Substitutions in a minibinder against a barstar domain from Facklamia hominis

The starting design was a 92-residue minibinder that laid a four-stranded sheet across the helices and final strand of its target, a barstar (barnase inhibitor) domain-containing protein from Facklamia hominis. All structures and outcomes here came from a prediction model rather than measurement, and real binding may differ.

Target sequence: MNYILDAVYCQDLKETYDYWIDLFDLPDYTGHNLDALWDAMTDRSYSRIEVNHARLFYEQLAERGLAFLDLLGDLDRDGYHQVIIKW

Starting binder: DVYERGDKIYDKLEKIAEKHDADLDANVFRDEDGDITLFRFVLKDDEDNSLKLWVVFDVTDPDDIKVEVFVRRKGAGFLDDIDLEFVIELIN

Co-folded model of the target and the binder:
């Protein structure tokens, strides 16, 4: 399965979590925190995730945006998904 | 070139990892053409200290490759070896 995660839609924390939940069809009750996203993403089947405009994570969310990039990096490193990053 | 710069960065981080008895891991991220766009480096010790570096390359002008470094850090285990001078050295 191939997913496109476009950081242009990640303009604040609430919108980032709402976008992520919608993109990956996560339950509506998914917690707005990185631990909840990690649990949800590692519970899914292996997929290819293309991250577009990844720089905007930092430009729009500062240090909190780097935490989302770190989660994506950890998912790829640990073999849960393939992550492609377009800066 | 980008491969050479990544290798030099890895070598420097490997020495720091050995000094602190820490693990070093690296990820390479590519565009659709297979060209490297960034490296991600992670150092972790067994005392819950970590250092994560994202090294991003802009190769639009092959004669003027631009580099940005983003650092996330947990704990203080690597502060003596990772400072502003180290980051400036990576960029230049």
């Amino acid at each position: 399965m191939n997913y496109i995660l476009d950081a242009v839609y990640c303009q604040d924390l609430k919108e980032t979590y709402d976008y992520w939940i919608d993109l990956f069809d996560l339950p509506d009750y998914t917690g707005h925190n990185l631990d909840a996203l990690w649990d949800a993403m590692t519970d899914r089947s292996y997929s290819r995730i293309e991250v577009n405009h990844a720089r905007l994570f930092y430009e729009q969310l500062a240090e909190r945006g780097l935490a989302f990039l770190d989660l994506l990096g950890d998912l790829d490193r640990d073999g849960y998904h393939q992550v492609i990053i377009k800066w | 070139d980008v491969y050479e710069r990544g290798d030099k960065i890895y070598d420097k981080l490997e020495k720091i990892a050995e000094k602190h008895d820490a693990d070093l891991d690296a990820n390479v991220f590519r565009d659709e053409d297979g060209d490297i766009t960034l490296f991600r480096f992670v150092l972790k010790d067994d005392e819950d200290n970590s250092l994560k570096l994202w090294v991003v390359f802009d190769v639009t002008d092959p004669d003027d490759i631009k580099v940005e470094v983003f650092v996330r850090r947990k704990g203080a285990g690597f502060l003596d070896d990772i400072d502003l001078e180290f980051v400036i050295e990576l960029i230049n």

The binder's Phe29, Trp54 and Phe70 covered a largely hydrophobic surface that included the target's Leu66, Leu69, Ile85 and Trp87. Its Arg40, Lys52 and Arg72 faced the target's acidic pair, Asp70 and Asp74. Each variant was built on and compared with the baseline, the best design up to that point.

Variant 1. Arginine went in place of the binder's Phe70, which lay against the target's Tyr58, Leu66 and Trp87. Computed binding went down. Arginine still reached Tyr58 and Leu66 but missed Trp87, suggesting that a flexible, charged chain covered this patch less well than a ring.

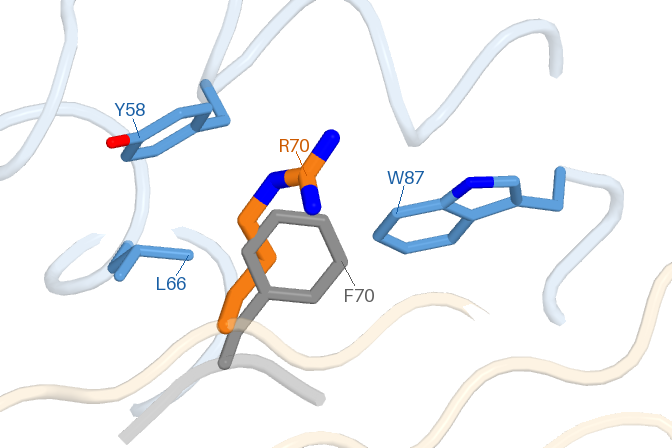
Arginine in place of Phe70 near the target's Tyr58, Leu66 and Trp87, with the old side chain gray, the new one orange and target residues blue. The close-ups each come from a single predicted structure, whose polar contacts are dashed; some don't hold up in repeat predictions, and the text doesn't count them.

Variant 2. The binder received arginine in place of Lys44, a second-strand residue with no lasting target contact. This was predicted to be severely damaging, and the complex could not be modelled reliably. The contacts did not explain so large an effect from a substitution that preserved charge.

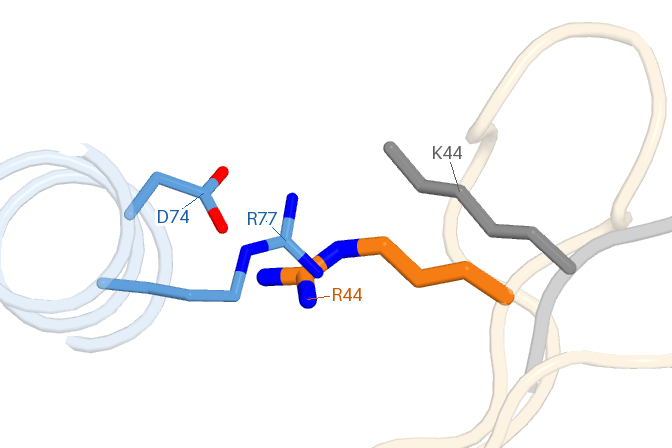
Arginine in place of Lys44, laid onto the baseline pose near the target's Asp74 and Arg77.

Variant 3. This had tryptophan in place of Thr37, which hydrogen-bonded to the backbone of the target's Ile85, and valine in place of Arg72, which touched the target's Leu66 and Ala67 and paired with Asp70. The substitutions were predicted to be tolerated, without gain, and were not kept. Tryptophan made no persistent contact and valine retained only Leu66. A new contact between the binder's Ile36 and the target's Trp87 may have offset the losses.

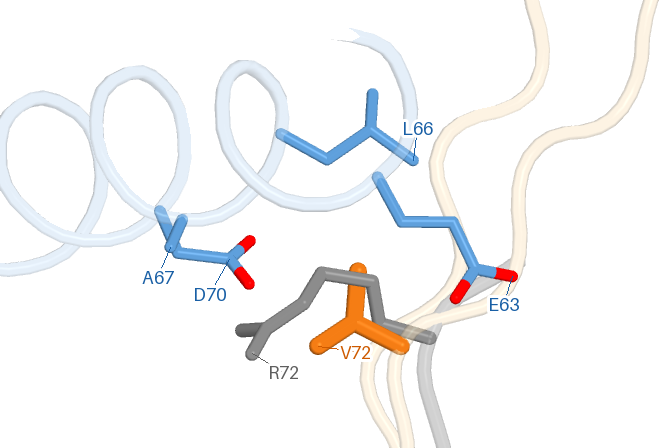
Valine in place of Arg72 beside the target's Glu63, Leu66, Ala67 and Asp70.

Variant 4. Alanine went in place of Val56, which touched the target's Trp87, and phenylalanine in place of Glu68, salt-bridged to the target's Arg55. The variant came out ahead in the prediction and became the baseline. Both new residues met Trp87, and the ring also rested against Arg55. The binder's Arg30 gained a backbone hydrogen bond with the target's Ile85. Alanine may have made room for the ring, though their contributions were not separated.

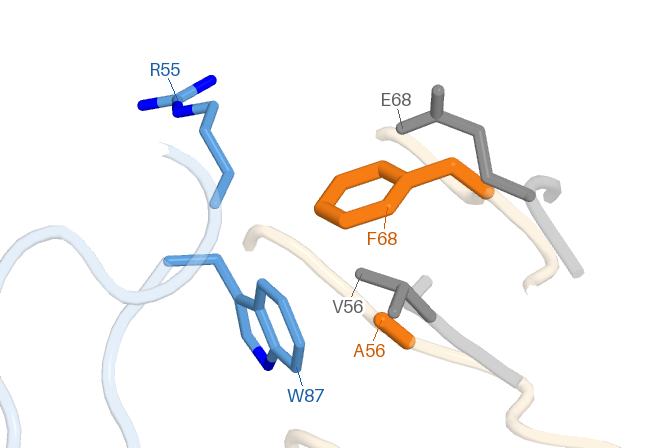
Phenylalanine in place of Glu68 and alanine in place of Val56, with the target's Arg55 and Trp87.

Variant 5. Valine was put in place of both Asp31, which grazed the target's Ile84, Ile85 and Lys86, and Phe70, still against the target's Tyr58, Leu66 and Trp87. The result was a much poorer predicted binder with no dependable placement. Valine was perhaps too short to span that patch, although the loss of Asp31 could also have mattered.

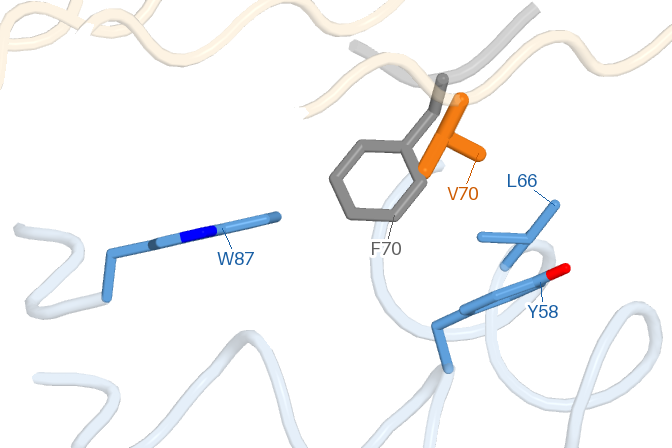
Valine in place of Phe70 with the target's Tyr58, Leu66 and Trp87.

Variant 6. The substitutions were aspartate in place of Asn27, asparagine in place of Lys52, and tyrosine in place of Arg40 and Arg72. Asn27 had touched the target's Arg77, and the other three formed salt bridges to its Asp70, with Arg40 also reaching Asp74. Computed binding fell sharply, leaving the arrangement uncertain. Removing three positive charges opposite an acidic helix was a plausible cause.

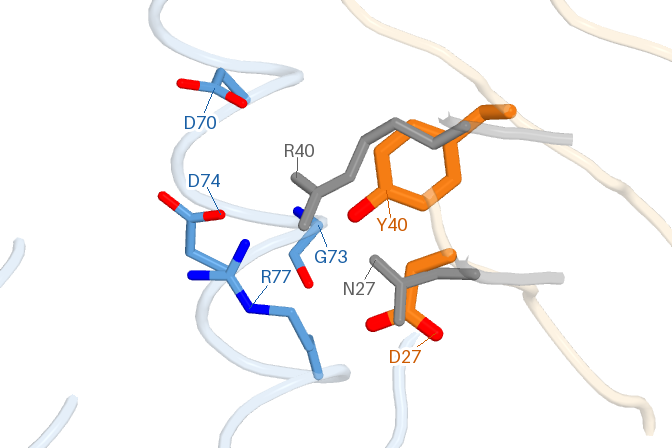
Tyrosine in place of Arg40 and aspartate in place of Asn27, near the target's Asp70, Gly73, Asp74 and Arg77.

Variant 7. Arginine in place of Phe70 was tried on the current baseline, where the ring still met the target's Tyr58, Leu66 and Trp87. The variant was expected to be a weaker binder. Arginine again missed Trp87, and the binder's Thr37 and Leu38 lost touch with it too. Poorer coverage of this tryptophan was a likely cost.

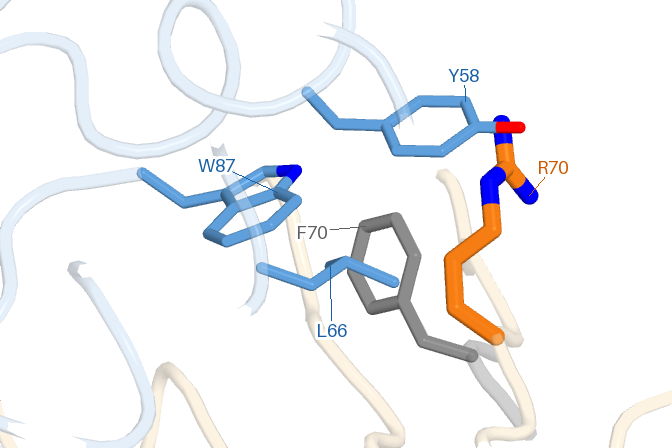
Arginine in place of Phe70 beside the target's Tyr58, Leu66 and Trp87.

Variant 8. This carried glutamate in place of Asp25, Phe68 and Asp81, and asparagine in place of Thr37. On the target, Asp25 had brushed Arg77, Phe68 had met Arg55 and Trp87, and Thr37 had hydrogen-bonded to Ile85 and Trp87; Asp81 had no regular partner. It came out far behind in the prediction. Glu25 and Glu68 formed salt bridges with the target's Arg77 and Arg55, but positions 37 and 68 both lost Trp87. Those losses may have contributed, though no substitution could be singled out.

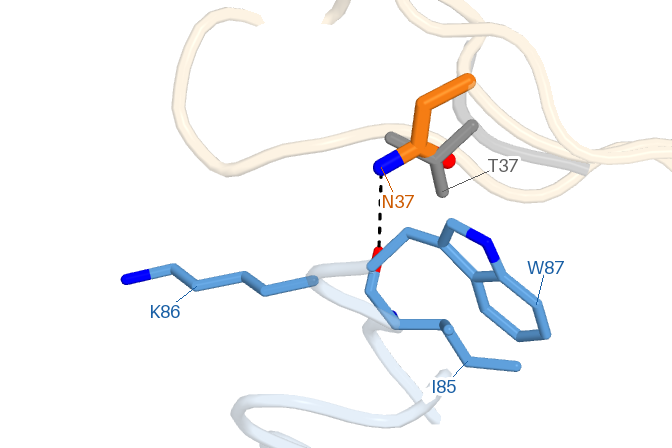
Asparagine in place of Thr37 beside the target's Ile85, Lys86 and Trp87.

Variant 9. Glutamine went in place of Asn27, tryptophan in place of Phe29 and arginine in place of Phe70. The old residues had touched, respectively, the target's Arg77; its Gly73, Asp76 and Ile85; and its Tyr58, Leu66 and Trp87. The combination was predicted to be advantageous and was carried forward. Gln27 added hydrogen bonds to the target's Asp76 and Gly73 backbone. Trp29 lay against Ile84 and Ile85 and hydrogen-bonded to the Val83 backbone, while Arg70 gained a hydrogen bond to Tyr58. Since arginine alone had fared worse, the benefit probably depended on the two first-strand substitutions.

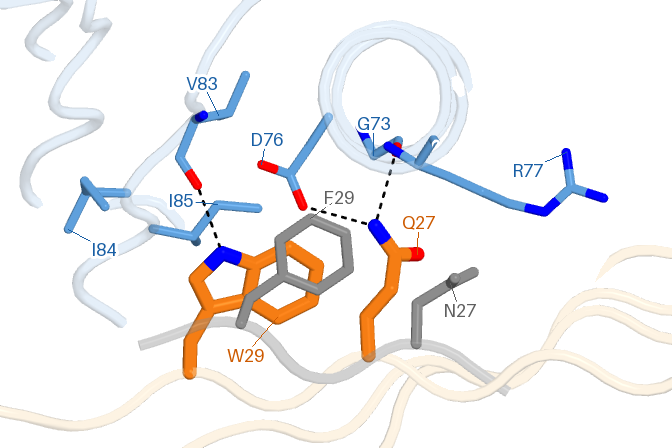
Tryptophan in place of Phe29 and glutamine in place of Asn27, with the target's Gly73, Asp76, Arg77, Val83, Ile84 and Ile85.

Variant 10. The binder had methionine in place of Glu32, a loop residue salt-bridged to the target's Lys86. It was expected to be a much weaker binder. Methionine settled against the target's Arg48, Glu50 and Ile84, and the hydrogen bonds of the binder's Gln27 and Trp29 rearranged. Losing the charge pair may have shifted the edge of the sheet.

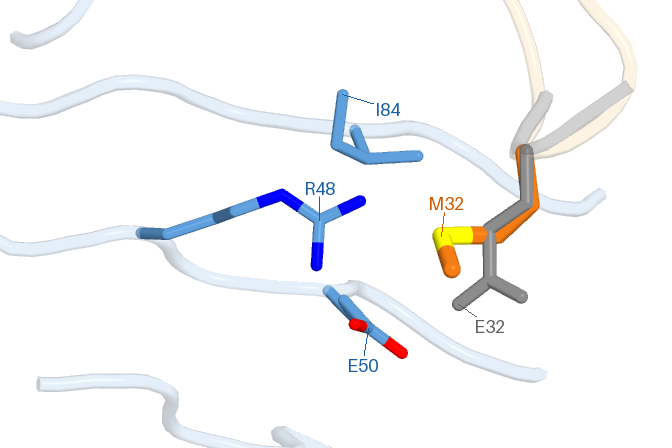
Methionine in place of Glu32 near the target's Arg48, Glu50 and Ile84, with the old binder laid onto the new pose.

Variant 11. Leucine went in place of Gly34, a binder loop residue without a consistent target contact. Computed binding went up, making this the baseline. Leucine also stayed clear of the target, but the binder's nearby Ile36 now met the target's Trp87. The effect was probably indirect, perhaps through a less flexible loop.

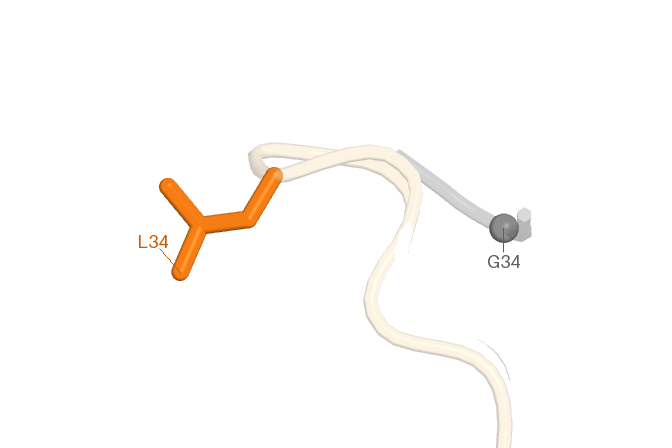
Leucine in place of Gly34, with the old binder laid onto the new pose and no target residue close enough to show.

Variant 12. Lysine was tried in place of the binder's Asp83, in a loop away from the interface. Computed binding was essentially unchanged, and the baseline stood. Lysine found no partner either, which probably explained why reversing the charge mattered little.

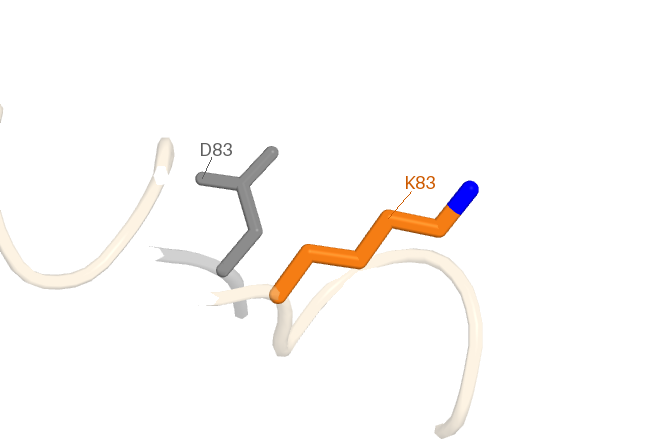
Lysine in place of Asp83, with no target residue nearby.

Variant 13. This had alanine in place of Arg40, which touched the target's Gly73 and bridged its Asp70 and Asp74, and lysine in place of Arg70, which met the target's Tyr58 and Leu66. The pair was predicted to be highly damaging, and no trustworthy complex emerged. Losing both salt bridges of Arg40 seemed the likelier cause, but it was not tested alone.

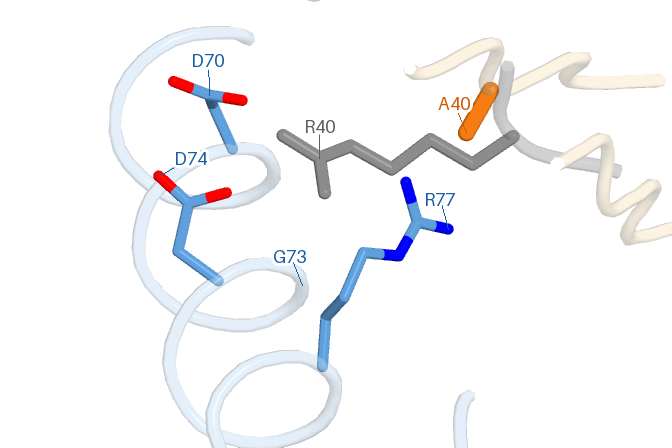
Alanine in place of Arg40 opposite the target's Asp70, Gly73, Asp74 and Arg77.

Variant 14. Methionine went in place of Trp29, which engaged the target's Val83, Ile84 and Ile85, and leucine in place of Arg72, which met its Leu66, Ala67 and Asp70. The variant finished far behind in the prediction, its position on the target unresolved. Because valine at binder position 72 had been tolerated earlier, suspicion fell on the loss of the ring at 29.

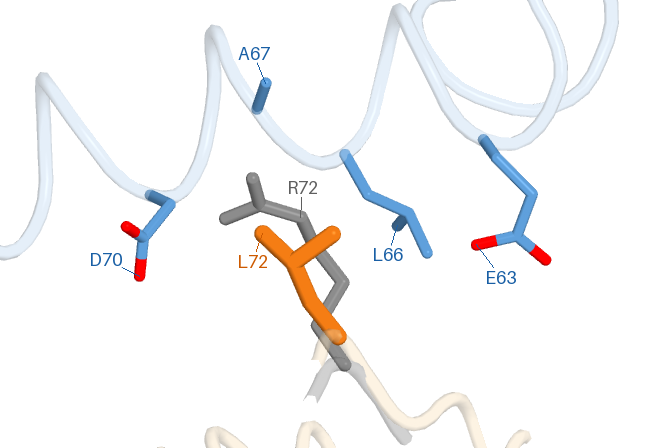
Leucine in place of Arg72 near the target's Glu63, Leu66, Ala67 and Asp70.

Variant 15. The binder received tyrosine in place of His20, phenylalanine in place of Trp29, valine in place of Ala56 and glutamate in place of Phe68. His20 lay outside the interface, Trp29 ran along the target's final strand, Ala56 met the target's Trp87, and Phe68 met its Tyr58 and Trp87. The variant drew level in the prediction and was not retained. Phe29 touched the target's Asp76, Val83 and Ile85, Val56 kept Trp87, and Glu68 paired with Arg55. New bonds from the binder's Asp31 to the Trp87 backbone and Asp33 to Lys86 may have compensated for undoing variant 4.

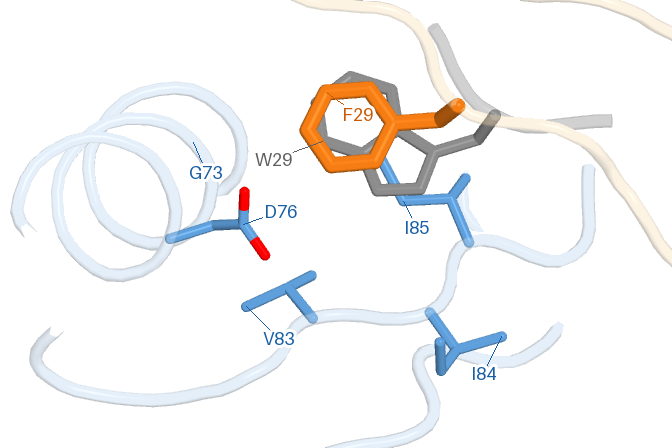
Phenylalanine in place of Trp29 with the target's Gly73, Asp76, Val83, Ile84 and Ile85.

Variant 16. This combined serine in place of Lys52, glutamate in place of Lys66, leucine in place of Val71 and alanine in place of Phe86. Only Lys52 had regular contacts, touching the target's Asp70 and pairing with its Asp74. It was a better predicted binder and became the baseline. Ser52 hydrogen-bonded to the target's Asp70, Glu66 formed a salt bridge with Arg55, Leu71 skimmed Glu63, and Ala86 stayed clear. An opposite charge facing Arg55 plausibly helped, although the four substitutions shared the credit.

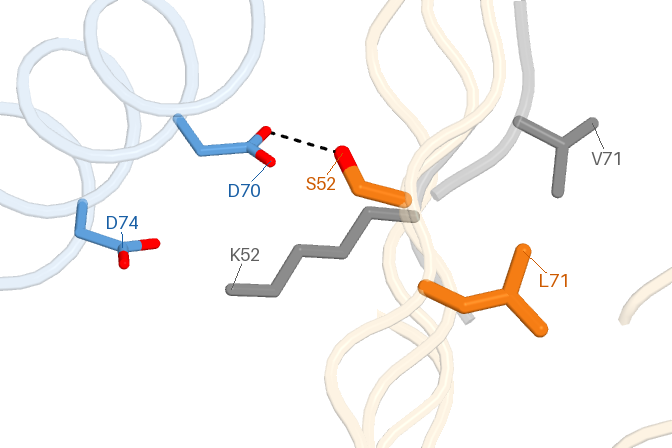
Serine in place of Lys52 and leucine in place of Val71, with the target's Asp70 and Asp74.

Variant 17. Alanine went in place of the binder's Leu24 and lysine in place of its Asp83, neither a regular target contact. Computed binding declined. Both new residues remained outside the interface, and contacts gained elsewhere did not explain the drop. As Lys83 had been neutral before, shortening Leu24 may have loosened the binder's own fold.

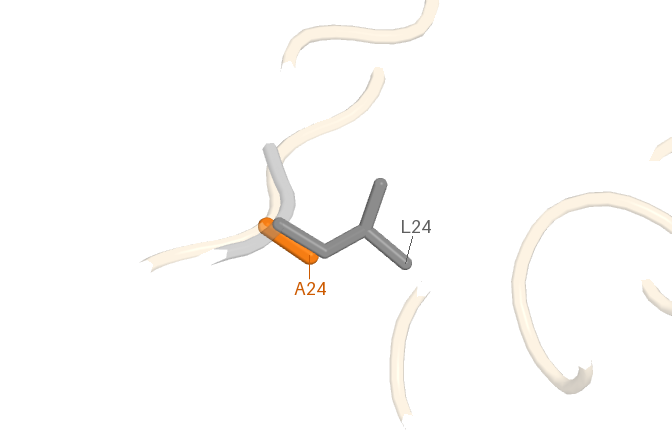
Alanine in place of Leu24, with no target residue within range.

Variant 18. The substitutions were lysine in place of Asp46, valine in place of Leu53 and arginine in place of Val87, all binder positions without sustained target contact. The variant came out behind in the prediction. None of the new residues engaged the target, so the interface offered no explanation.

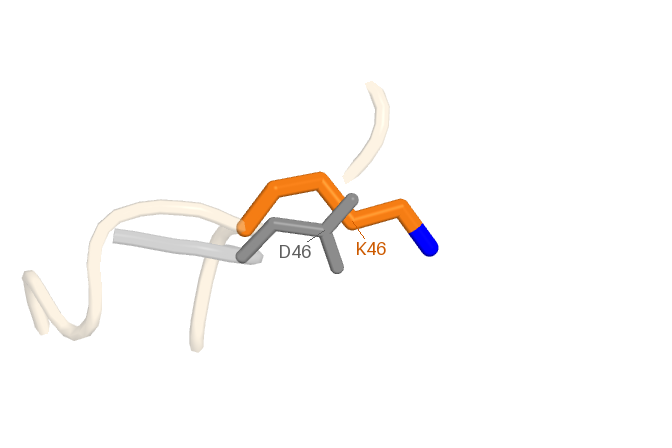
Lysine in place of Asp46, with no target residue close by.

The best design was variant 16, which also carried the substitutions from variants 4, 9 and 11. It was expected to be a much stronger binder than the start, and its interface was modelled with confidence.

Final binder: DVYERGDKIYDKLEKIAEKHDADLDAQVWRDEDLDITLFRFVLKDDEDNSLSLWVAFDVTDPDDIEVFVRLRRKGAGFLDDIDLEAVIELIN

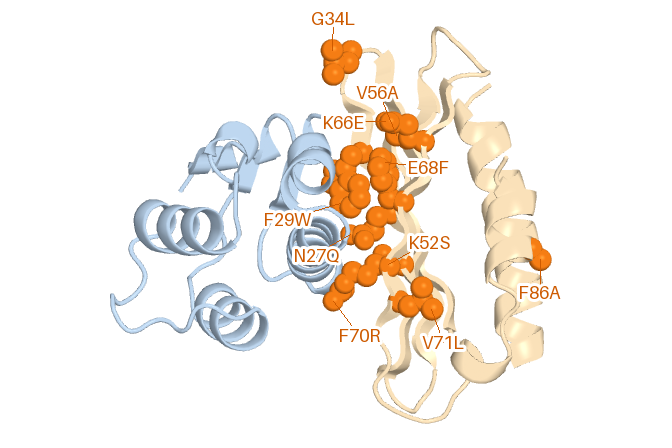
The final complex, with the target pale blue, the binder pale orange and side chains that differ from the start as orange spheres.

Overall, the predictions favored hydrophobic cover for the target's Leu69, Ile85 and Trp87, supplied by the binder's Ile36, Leu38, Trp54, Ala56 and Phe68. They favored an aromatic ring at binder position 29 against the target's final strand, with glutamine at 27 hydrogen-bonding nearby. Position 70 appeared to need a large side chain over the target's Leu66, with arginine succeeding only alongside other substitutions.

Around this core, the predictions favored complementary charges: the binder's Arg40 toward the target's Asp70 and Asp74, and acidic residues at 25, 32 and 66 toward its Arg77, Lys86 and Arg55. Serine could serve at binder position 52, and leucine was preferred to glycine at 34. The predictions argued against methionine at 32, arginine at 44, and combinations that removed Arg40 or the ring at 29, and they showed that positions outside the interface could not be assumed free to change.